Mutating an antibody against a Streptomyces DUF732 protein

An arginine on an exposed helix, with a second arginine one turn along, marks the site examined here on a DUF732 domain-containing protein from Streptomyces. The binder is an antibody Fv, numbered sequentially along each chain. All structures and effects on binding are a model's predictions, presumably sensible but not measured.

The target sequence is: MSTIPSPDAGQTKTLTDALSTIKPELAEDEQRAVNRARNVCKDVQDGKDEATVTTNAVERFSGGSAGELTEAQGAEIVKAVKSAFCA

The starting antibody is: VH: QVHLVQSGSELKKPGASVKVSCKASGYSFTDGTAKWVRQAPGQGLEWMGWIDAEEDQPAYAQGFTGRFVFSLDTSVDTAFLEISSLKTEDTGIYYCATSILYTNNSGNVVSTRWAVWGRGTLVTVSS VL: QSVLTQPPSASGTPGQSVNISCSGSSSNSKDTPFYWYQQLPGTAPKLLIYRNNNRPSGVPDRFSGSKSDTSASLAISGLRSEDEADYYCATLTPSDNGLLFGGGTKLTVL

Computed backbone of the complex, before any changes:
């Protein structure tokens, strides 16, 4: 079984609010945003270095409704995930 | 620089088992995933699922939840696909793939999912 | 299971341009990027385009991709005989960890 946290309703709102502040399209599909955030959390929990976690976050959240993201936006996404539900 | 080296072709009879290997070089499954794709003769690519080193729990696509078993031996960076009770319709090429960071020709580090594929392992099941 | 729809075949002559379409739906392609793979006869798939319009190193700029809403297109300009191959579009599964493949397009260069 996966040990990756799943955000509860309150954590999901915290996550999607933070993602929307970075770029509104990041939270357009809530379930996919949660799944992407859980994959970012997995990289954090696997102990990957911060640059790798950030680059992977950019890759996961880019190309959908939000288009291409910057590394700075990737760093903000990682921060949002950590603050919302990924200790 | 990252290579996935797959085991050689297999010829099997219905009812037998086969175990396909996928060895990583320049990459460690300890920090990543192995992904599996099937291609039946003359057909398209079909997602089978994946296994992650840290979770020790494979995820199977619908249709691959019975006779198909993914496993991983991180001590030799090798992923395995085992198919039991082989049927003739299991005939096909089985690819492993991974998603990693790599350095492109311009020297930039890029993140690209499903960028590196093994050459495939042909499994032929015939009576 | 969600399906991406591609024409089963396409053709062109050397030097021409061709577009290969890939149609998804709101349920499988709205908020996801597209990928394209080239499979030369007897070989493994090779990543050609990632995240809609990006080329990995070693892929010539005569290959280009685009996304519009839930559909994608691969454009190949300056066709060469070595471009004769199967081309697959793909997008992400709902879990964001797997691929949903199109049925493939056999490109013939005459």

The light-chain loops meet the target helix bearing Arg32 and Arg36 and the loop around Gly63. The heavy-chain loops reach the target's N-terminus, Lys42 and Glu59. The starting design is the initial running best.

The first mutant changes heavy-chain aspartate 52 to phenylalanine, light-chain asparagine 28 to phenylalanine and light-chain aspartate 96 to asparagine. Asp52 forms a salt bridge with target Lys42, Asn28 grazes target Arg32, and Asp96 pairs with target Arg32 and Arg36. The mutant ranks far worse, with no reliable placement on the target. Lost charge pairing is a plausible cause, although no mutation can be blamed individually.

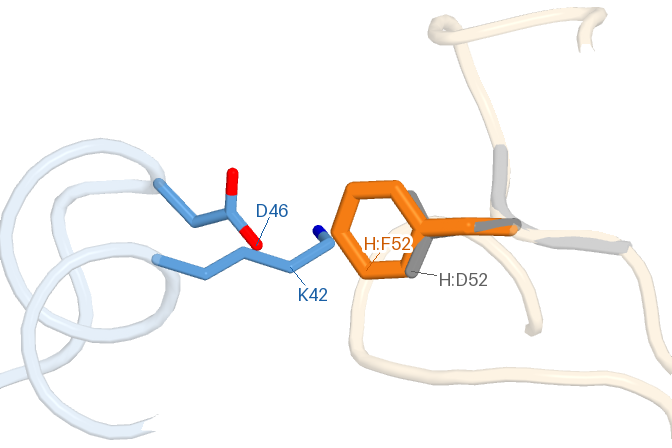
Heavy-chain aspartate 52 to phenylalanine is overlaid on the earlier pose near target Lys42 and Asp46, with the old side chain gray, the new orange and the target blue. Here and below, any dashes link polar atoms that lie close in one sampled model; the discussion ignores those that don't recur across predictions.

Heavy-chain aspartate 31, in CDR-H1, hydrogen-bonds through its backbone to target Lys48, and is mutated to glutamate. This is predicted to impair binding severely, leaving the complex uncertain. Since the charge is kept and the bond needs no side chain, the contacts do not explain the loss.

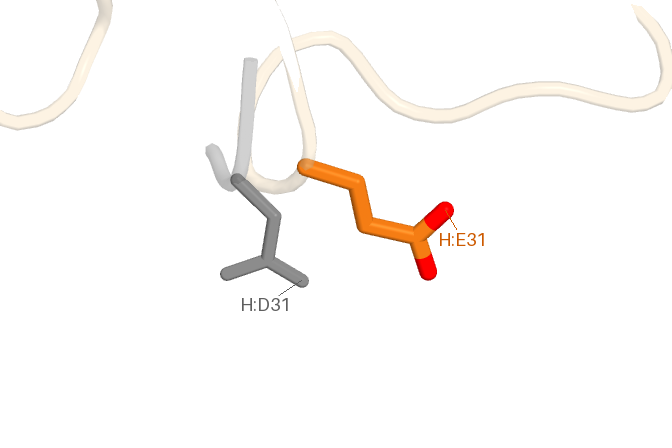
Heavy-chain aspartate 31 to glutamate is overlaid on the earlier pose, with no target residue close enough to draw.

Three light-chain mutations follow: proline 33 to histidine, threonine 93 to histidine and aspartate 96 to glutamate. Pro33 rests against target Gly63, the Thr93 backbone bonds to target Arg32, and Asp96 pairs with the two arginines. The modelled interaction gets much weaker, and no trustworthy arrangement emerges. All three replacements are larger, so crowding may contribute.

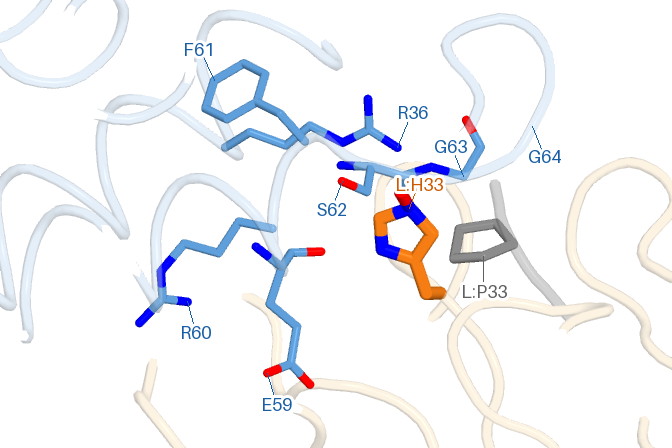
Light-chain proline 33 to histidine is shown with target Arg36 and the stretch from Glu59 to Gly64.

In CDR-L3, light-chain serine 95, whose backbone hydrogen-bonds to target Asn39, is mutated to aspartate. The mutant ranks better and becomes the running best. Asp95 lacks that bond and only brushes target Asn35 and Asn39. Its negative charge may suit this arginine-rich helix, but no new salt bridge accounts for the gain.

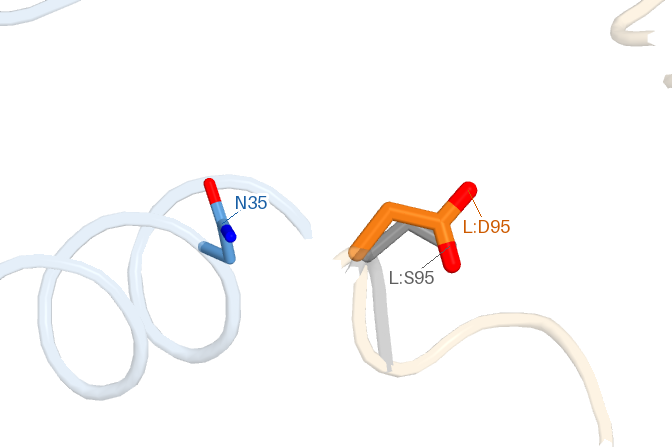
Light-chain serine 95 to aspartate is shown beside target Asn35.

The next mutant combines heavy-chain glutamine 57 to methionine, heavy-chain valine 109 to tyrosine and light-chain aspartate 96 to glutamine. Gln57 and Val109 lightly touch target Met1 and Thr55, respectively, while Asp96 pairs with target Arg32 and Arg36. The combination is predicted to be strongly deleterious, and its docking is unresolved. Glutamine cannot form salt bridges, though the heavy-chain mutations may also matter.

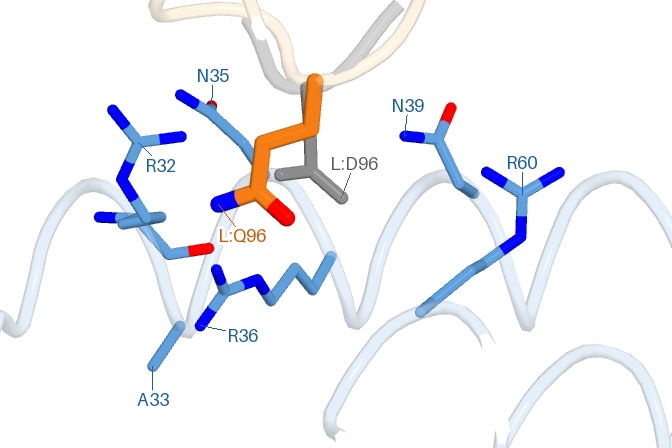
Light-chain aspartate 96 to glutamine is overlaid on the earlier pose near target Arg32, Arg36 and Arg60.

Another mutant changes light-chain threonine 32 to tyrosine, threonine 93 to valine and proline 94 to lysine. Thr32 skims target Arg32, Arg36, Gly63 and Gly64, and the backbones of Thr93 and Pro94 bond to target Arg32 and Asn35, respectively. It ranks far worse and cannot be placed with confidence. Lysine might both loosen the loop and be repelled by the arginines, but its share is unknown.

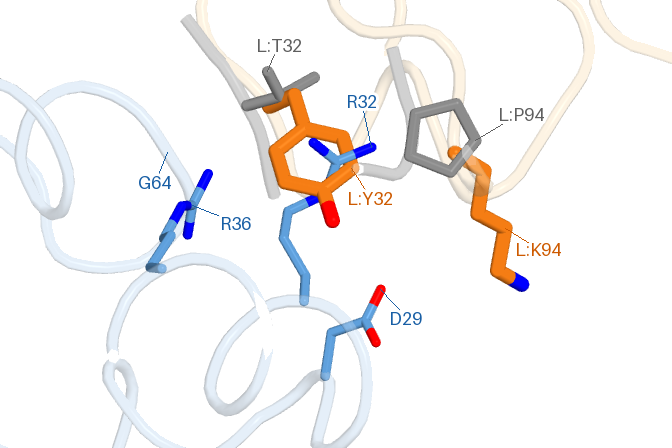
Light-chain threonine 32 to tyrosine and proline 94 to lysine are overlaid on the earlier pose near target Asp29, Arg32 and Arg36.

Light-chain aspartate 96 to serine, made alone, replaces the partner of target Arg32 and Arg36. The modelled interaction gets much weaker, with no dependable structure for the complex. A short, neutral hydroxyl presumably cannot stand in for a carboxylate between positive side chains.

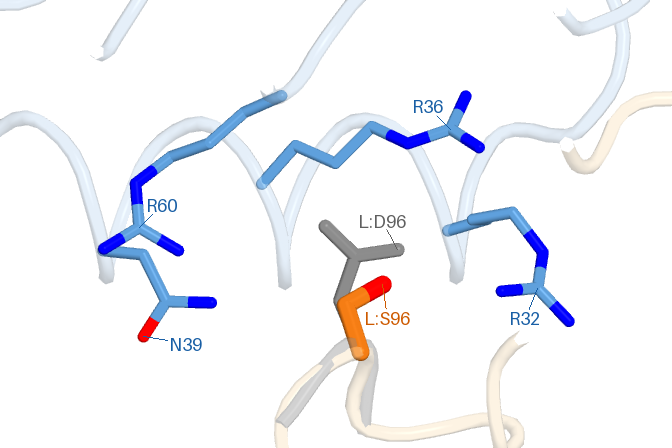
Light-chain aspartate 96 to serine is overlaid on the earlier pose near target Arg32, Arg36, Asn39 and Arg60.

Light-chain aspartate 96 to tyrosine puts an aromatic ring in place of the same arginine-paired residue. This is predicted to impair binding greatly, and the placement is again uncertain. Aromatic rings can stack against arginine, but apparently not usefully here. With both a small and a large neutral residue faring poorly, the charge seems important.

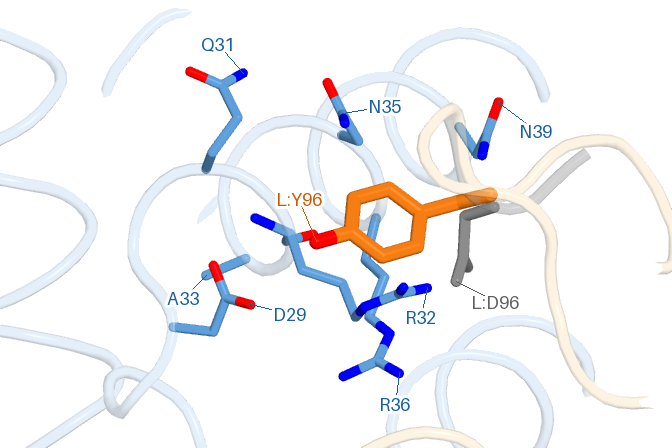
Light-chain aspartate 96 to tyrosine is overlaid on the earlier pose beside the target helix bearing Arg32 and Arg36.

In CDR-L2, light-chain arginine 51 lies against target Glu59 and Ser62 and forms a salt bridge with Glu68. Mutating it to serine gives a design that ranks worse. Ser51 makes only glancing contact with target Ser62, Gly63 and Glu68, suggesting that this acidic patch favors a long, positive side chain.

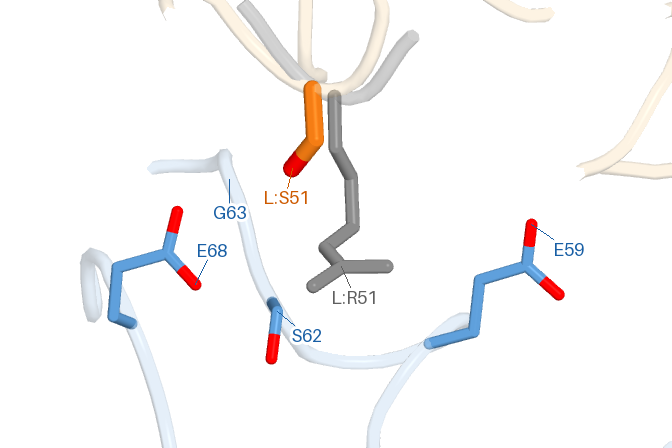
Light-chain arginine 51 to serine is shown with target Glu59, Ser62, Gly63 and Glu68.

Heavy-chain serine 111 to asparagine alters a CDR-H3 residue that hydrogen-bonds to target Asn56 and sits against Glu59. The mutation is predicted to be roughly neutral and is not kept. Asparagine preserves both contacts, so either small polar residue seems adequate. Light-chain Asp96 gains a backbone hydrogen bond to target Arg60, without evident benefit.

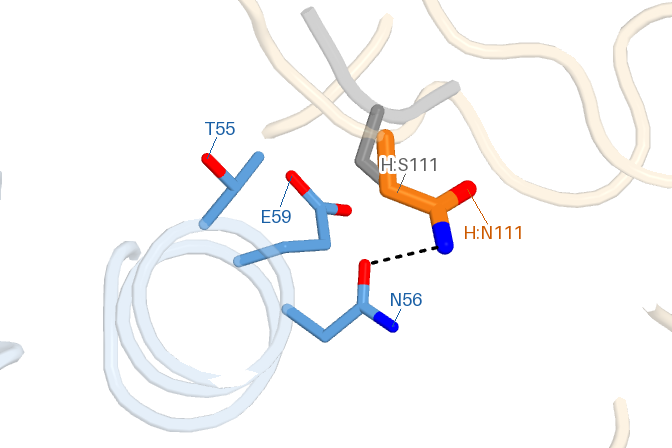
Heavy-chain serine 111 to asparagine is shown with target Thr55, Asn56 and Glu59.

Heavy-chain leucine 101 to alanine is then combined with light-chain tyrosine 35 to asparagine and light-chain leucine 92 to tyrosine. Leu101 leans on target Thr52, Tyr35 hydrogen-bonds to target Glu59, and Leu92 grazes target Arg32. The modelled interaction gets stronger, and all three mutations enter the running best. Ala101 and Asn35 make no persistent target contact, while the Tyr92 backbone bonds to target Arg32.

Elsewhere, heavy-chain Glu54 and Glu55 gain salt bridges to target Lys42 and Arg38, respectively, although heavy-chain Asp31 nears the like-charged target Asp46. Light-chain Asp96 loses its bridge to Arg32 and now pairs with target Arg60. The antibody seems to settle differently, and this mutant alone cannot apportion the credit.

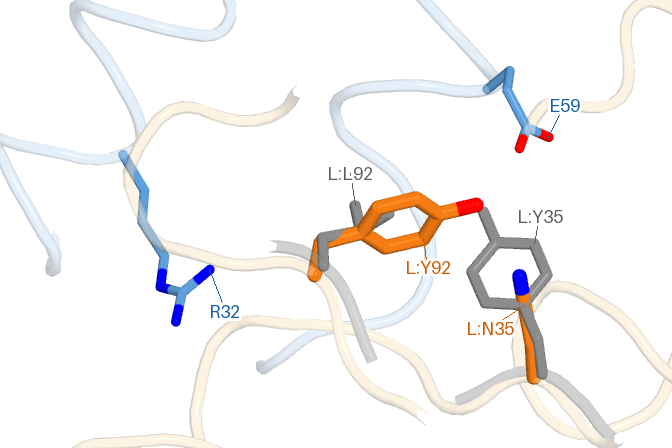
Light-chain leucine 92 to tyrosine and tyrosine 35 to asparagine are shown with target Arg32 and Glu59.

The following mutant carries heavy-chain aspartate 56 to tyrosine, light-chain asparagine 28 to tyrosine and light-chain aspartate 95 to serine. Asp56 lies against target Met1 and Ser2, Asn28 brushes target Arg32, and Asp95 brushes target Asn35 and Asn39. It ranks far worse, with no credible docking. Undoing the earlier gain at position 95 may contribute, as may either added ring.

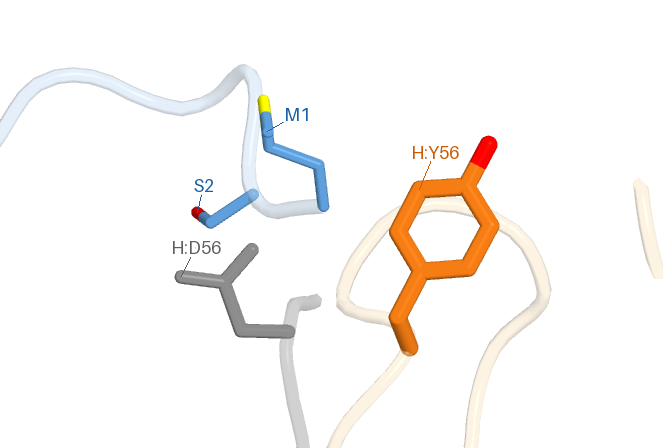
Heavy-chain aspartate 56 to tyrosine is overlaid on the earlier pose near target Met1 and Ser2.

Light-chain proline 33 to tyrosine, tyrosine 92 to phenylalanine and aspartate 96 to glutamate are made together. Pro33 contacts target Gly63, and the Tyr92 backbone bonds to target Arg32. Asp96 touches target Asn35 and Arg36, hydrogen-bonds to Asn39 and pairs with Arg60. The set is predicted to be highly deleterious, leaving the binding mode undefined. Glutamate may be too long for this network, but both mutants containing it also replace Pro33.

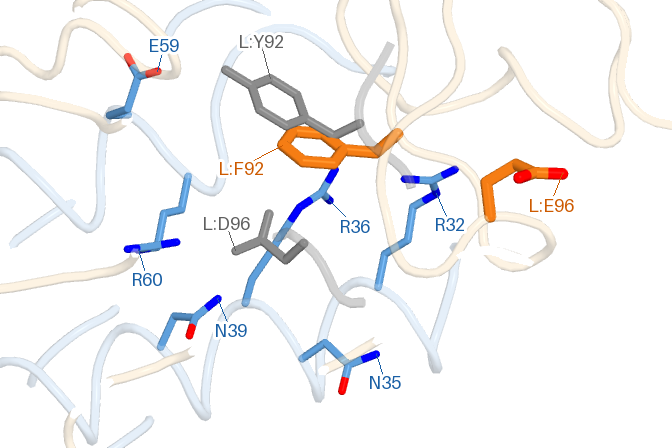
Light-chain aspartate 96 to glutamate and tyrosine 92 to phenylalanine are overlaid on the earlier pose near target Arg32, Arg36 and Arg60.

Light-chain tyrosine 92 to leucine restores the starting residue where the backbone now bonds to target Arg32. The modelled interaction gets much weaker. Leu92 merely grazes Arg32, and heavy-chain Glu55 loses its bridge to target Arg38, while light-chain Asp96 regains its bridges to Arg32 and Arg36. Tyrosine therefore matters alongside heavy-chain Ala101 and light-chain Asn35. Because its bond comes from the backbone, the ring probably acts indirectly, by positioning the loop.

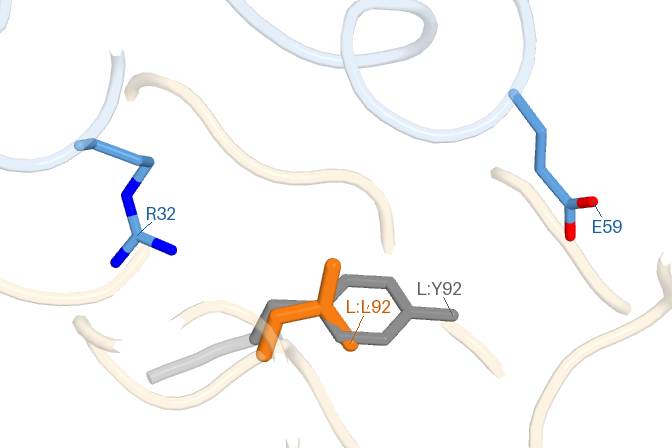
Light-chain tyrosine 92 to leucine is shown with target Arg32 and Glu59.

Light-chain aspartate 31 to glutamate is paired with light-chain proline 33 to asparagine and aspartate 96 to asparagine. Asp31 bonds to target Ser65 and, by its backbone, to Arg36, close to the acidic Glu28 and Asp29. Pro33 meets target Gly63, and Asp96 pairs with target Arg60. The mutant ranks far worse and has no well-defined position. A distorted CDR-L1 or the lost charge at position 96 could be responsible.

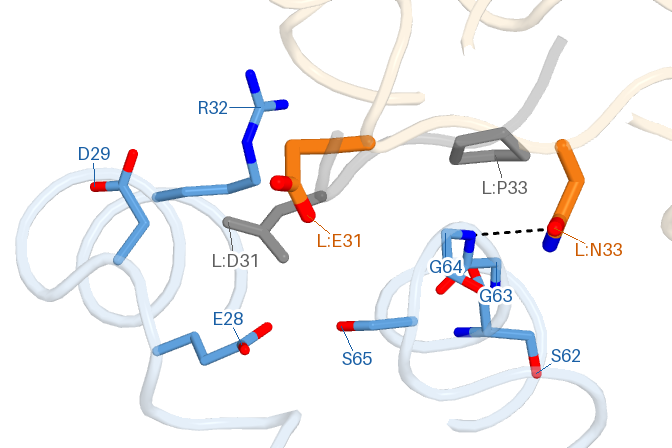
Light-chain aspartate 31 to glutamate and proline 33 to asparagine are shown with target Glu28, Asp29, Arg32, Gly63 and Ser65.

A further mutant joins heavy-chain glutamate 54 to phenylalanine with light-chain aspartate 31 to tyrosine and threonine 93 to tryptophan. Glu54 pairs with target Lys42 near Asp46, touches Ile4 and shares a backbone hydrogen bond with Thr3. Asp31 bonds to target Arg36 and Ser65, and the Thr93 backbone to target Arg32. These mutations are predicted to impair binding heavily, and no convincing complex results. Three bulky rings probably fit this polar surface poorly, though their effects cannot be separated.

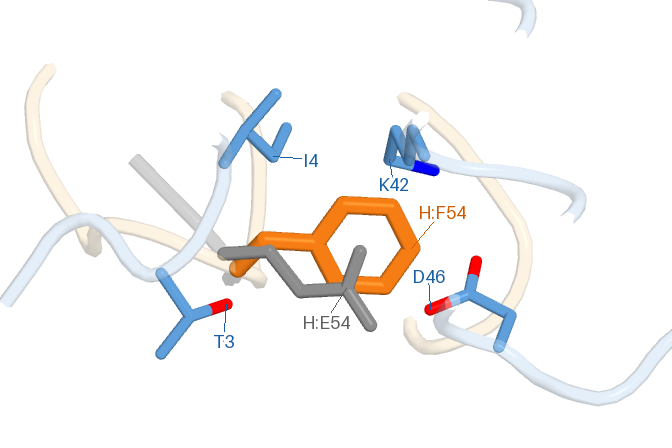
Heavy-chain glutamate 54 to phenylalanine is overlaid on the earlier pose near target Thr3, Ile4, Lys42 and Asp46.

The best design overall carries heavy-chain leucine 101 to alanine, with light-chain tyrosine 35 to asparagine, leucine 92 to tyrosine and serine 95 to aspartate. It ranks far better than the start, and its interface is predicted with confidence.

Its sequence is: VH: QVHLVQSGSELKKPGASVKVSCKASGYSFTDGTAKWVRQAPGQGLEWMGWIDAEEDQPAYAQGFTGRFVFSLDTSVDTAFLEISSLKTEDTGIYYCATSIAYTNNSGNVVSTRWAVWGRGTLVTVSS VL: QSVLTQPPSASGTPGQSVNISCSGSSSNSKDTPFNWYQQLPGTAPKLLIYRNNNRPSGVPDRFSGSKSDTSASLAISGLRSEDEADYYCATYTPDDNGLLFGGGTKLTVL

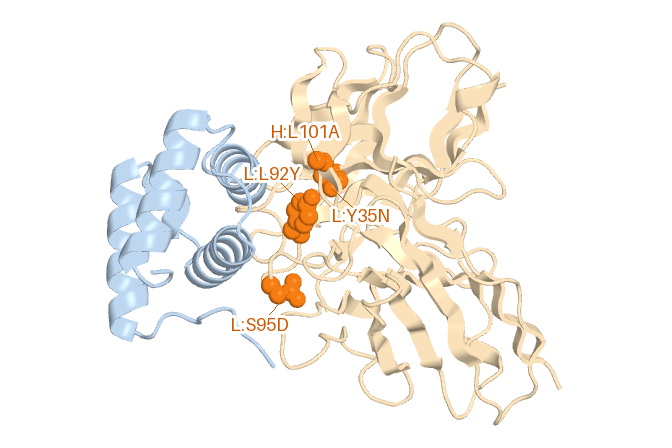
The final complex is shown with the target pale blue, the antibody pale orange and the side chains that differ from the start as orange spheres.

The predictions favor a binder that answers this target's charges and holds CDR-L3 against the helix bearing Arg32, Asn35, Arg36 and Asn39. On the light chain, that means aspartate at 96, aspartate over serine at 95, tyrosine over leucine at 92 in the final background, and arginine at 51 facing target Glu59 and Glu68. Light-chain Asp31, Pro33, Thr93 and Pro94 also carry contacts, as do heavy-chain Asp52, Glu54 and Glu55 at target Lys42 and Arg38, although none of these is tested alone. Heavy-chain position 111 accepts serine or asparagine, and the target contacts of heavy-chain Leu101 and light-chain Tyr35 appear dispensable once Tyr92 is present.

The predictions most clearly disfavor neutralizing light-chain Asp96, returning Tyr92 to leucine, shortening Arg51 and lengthening heavy-chain Asp31. Evidence from combined mutants also argues, less firmly, against replacing the light-chain contact prolines or trading acidic contact residues for aromatic bulk.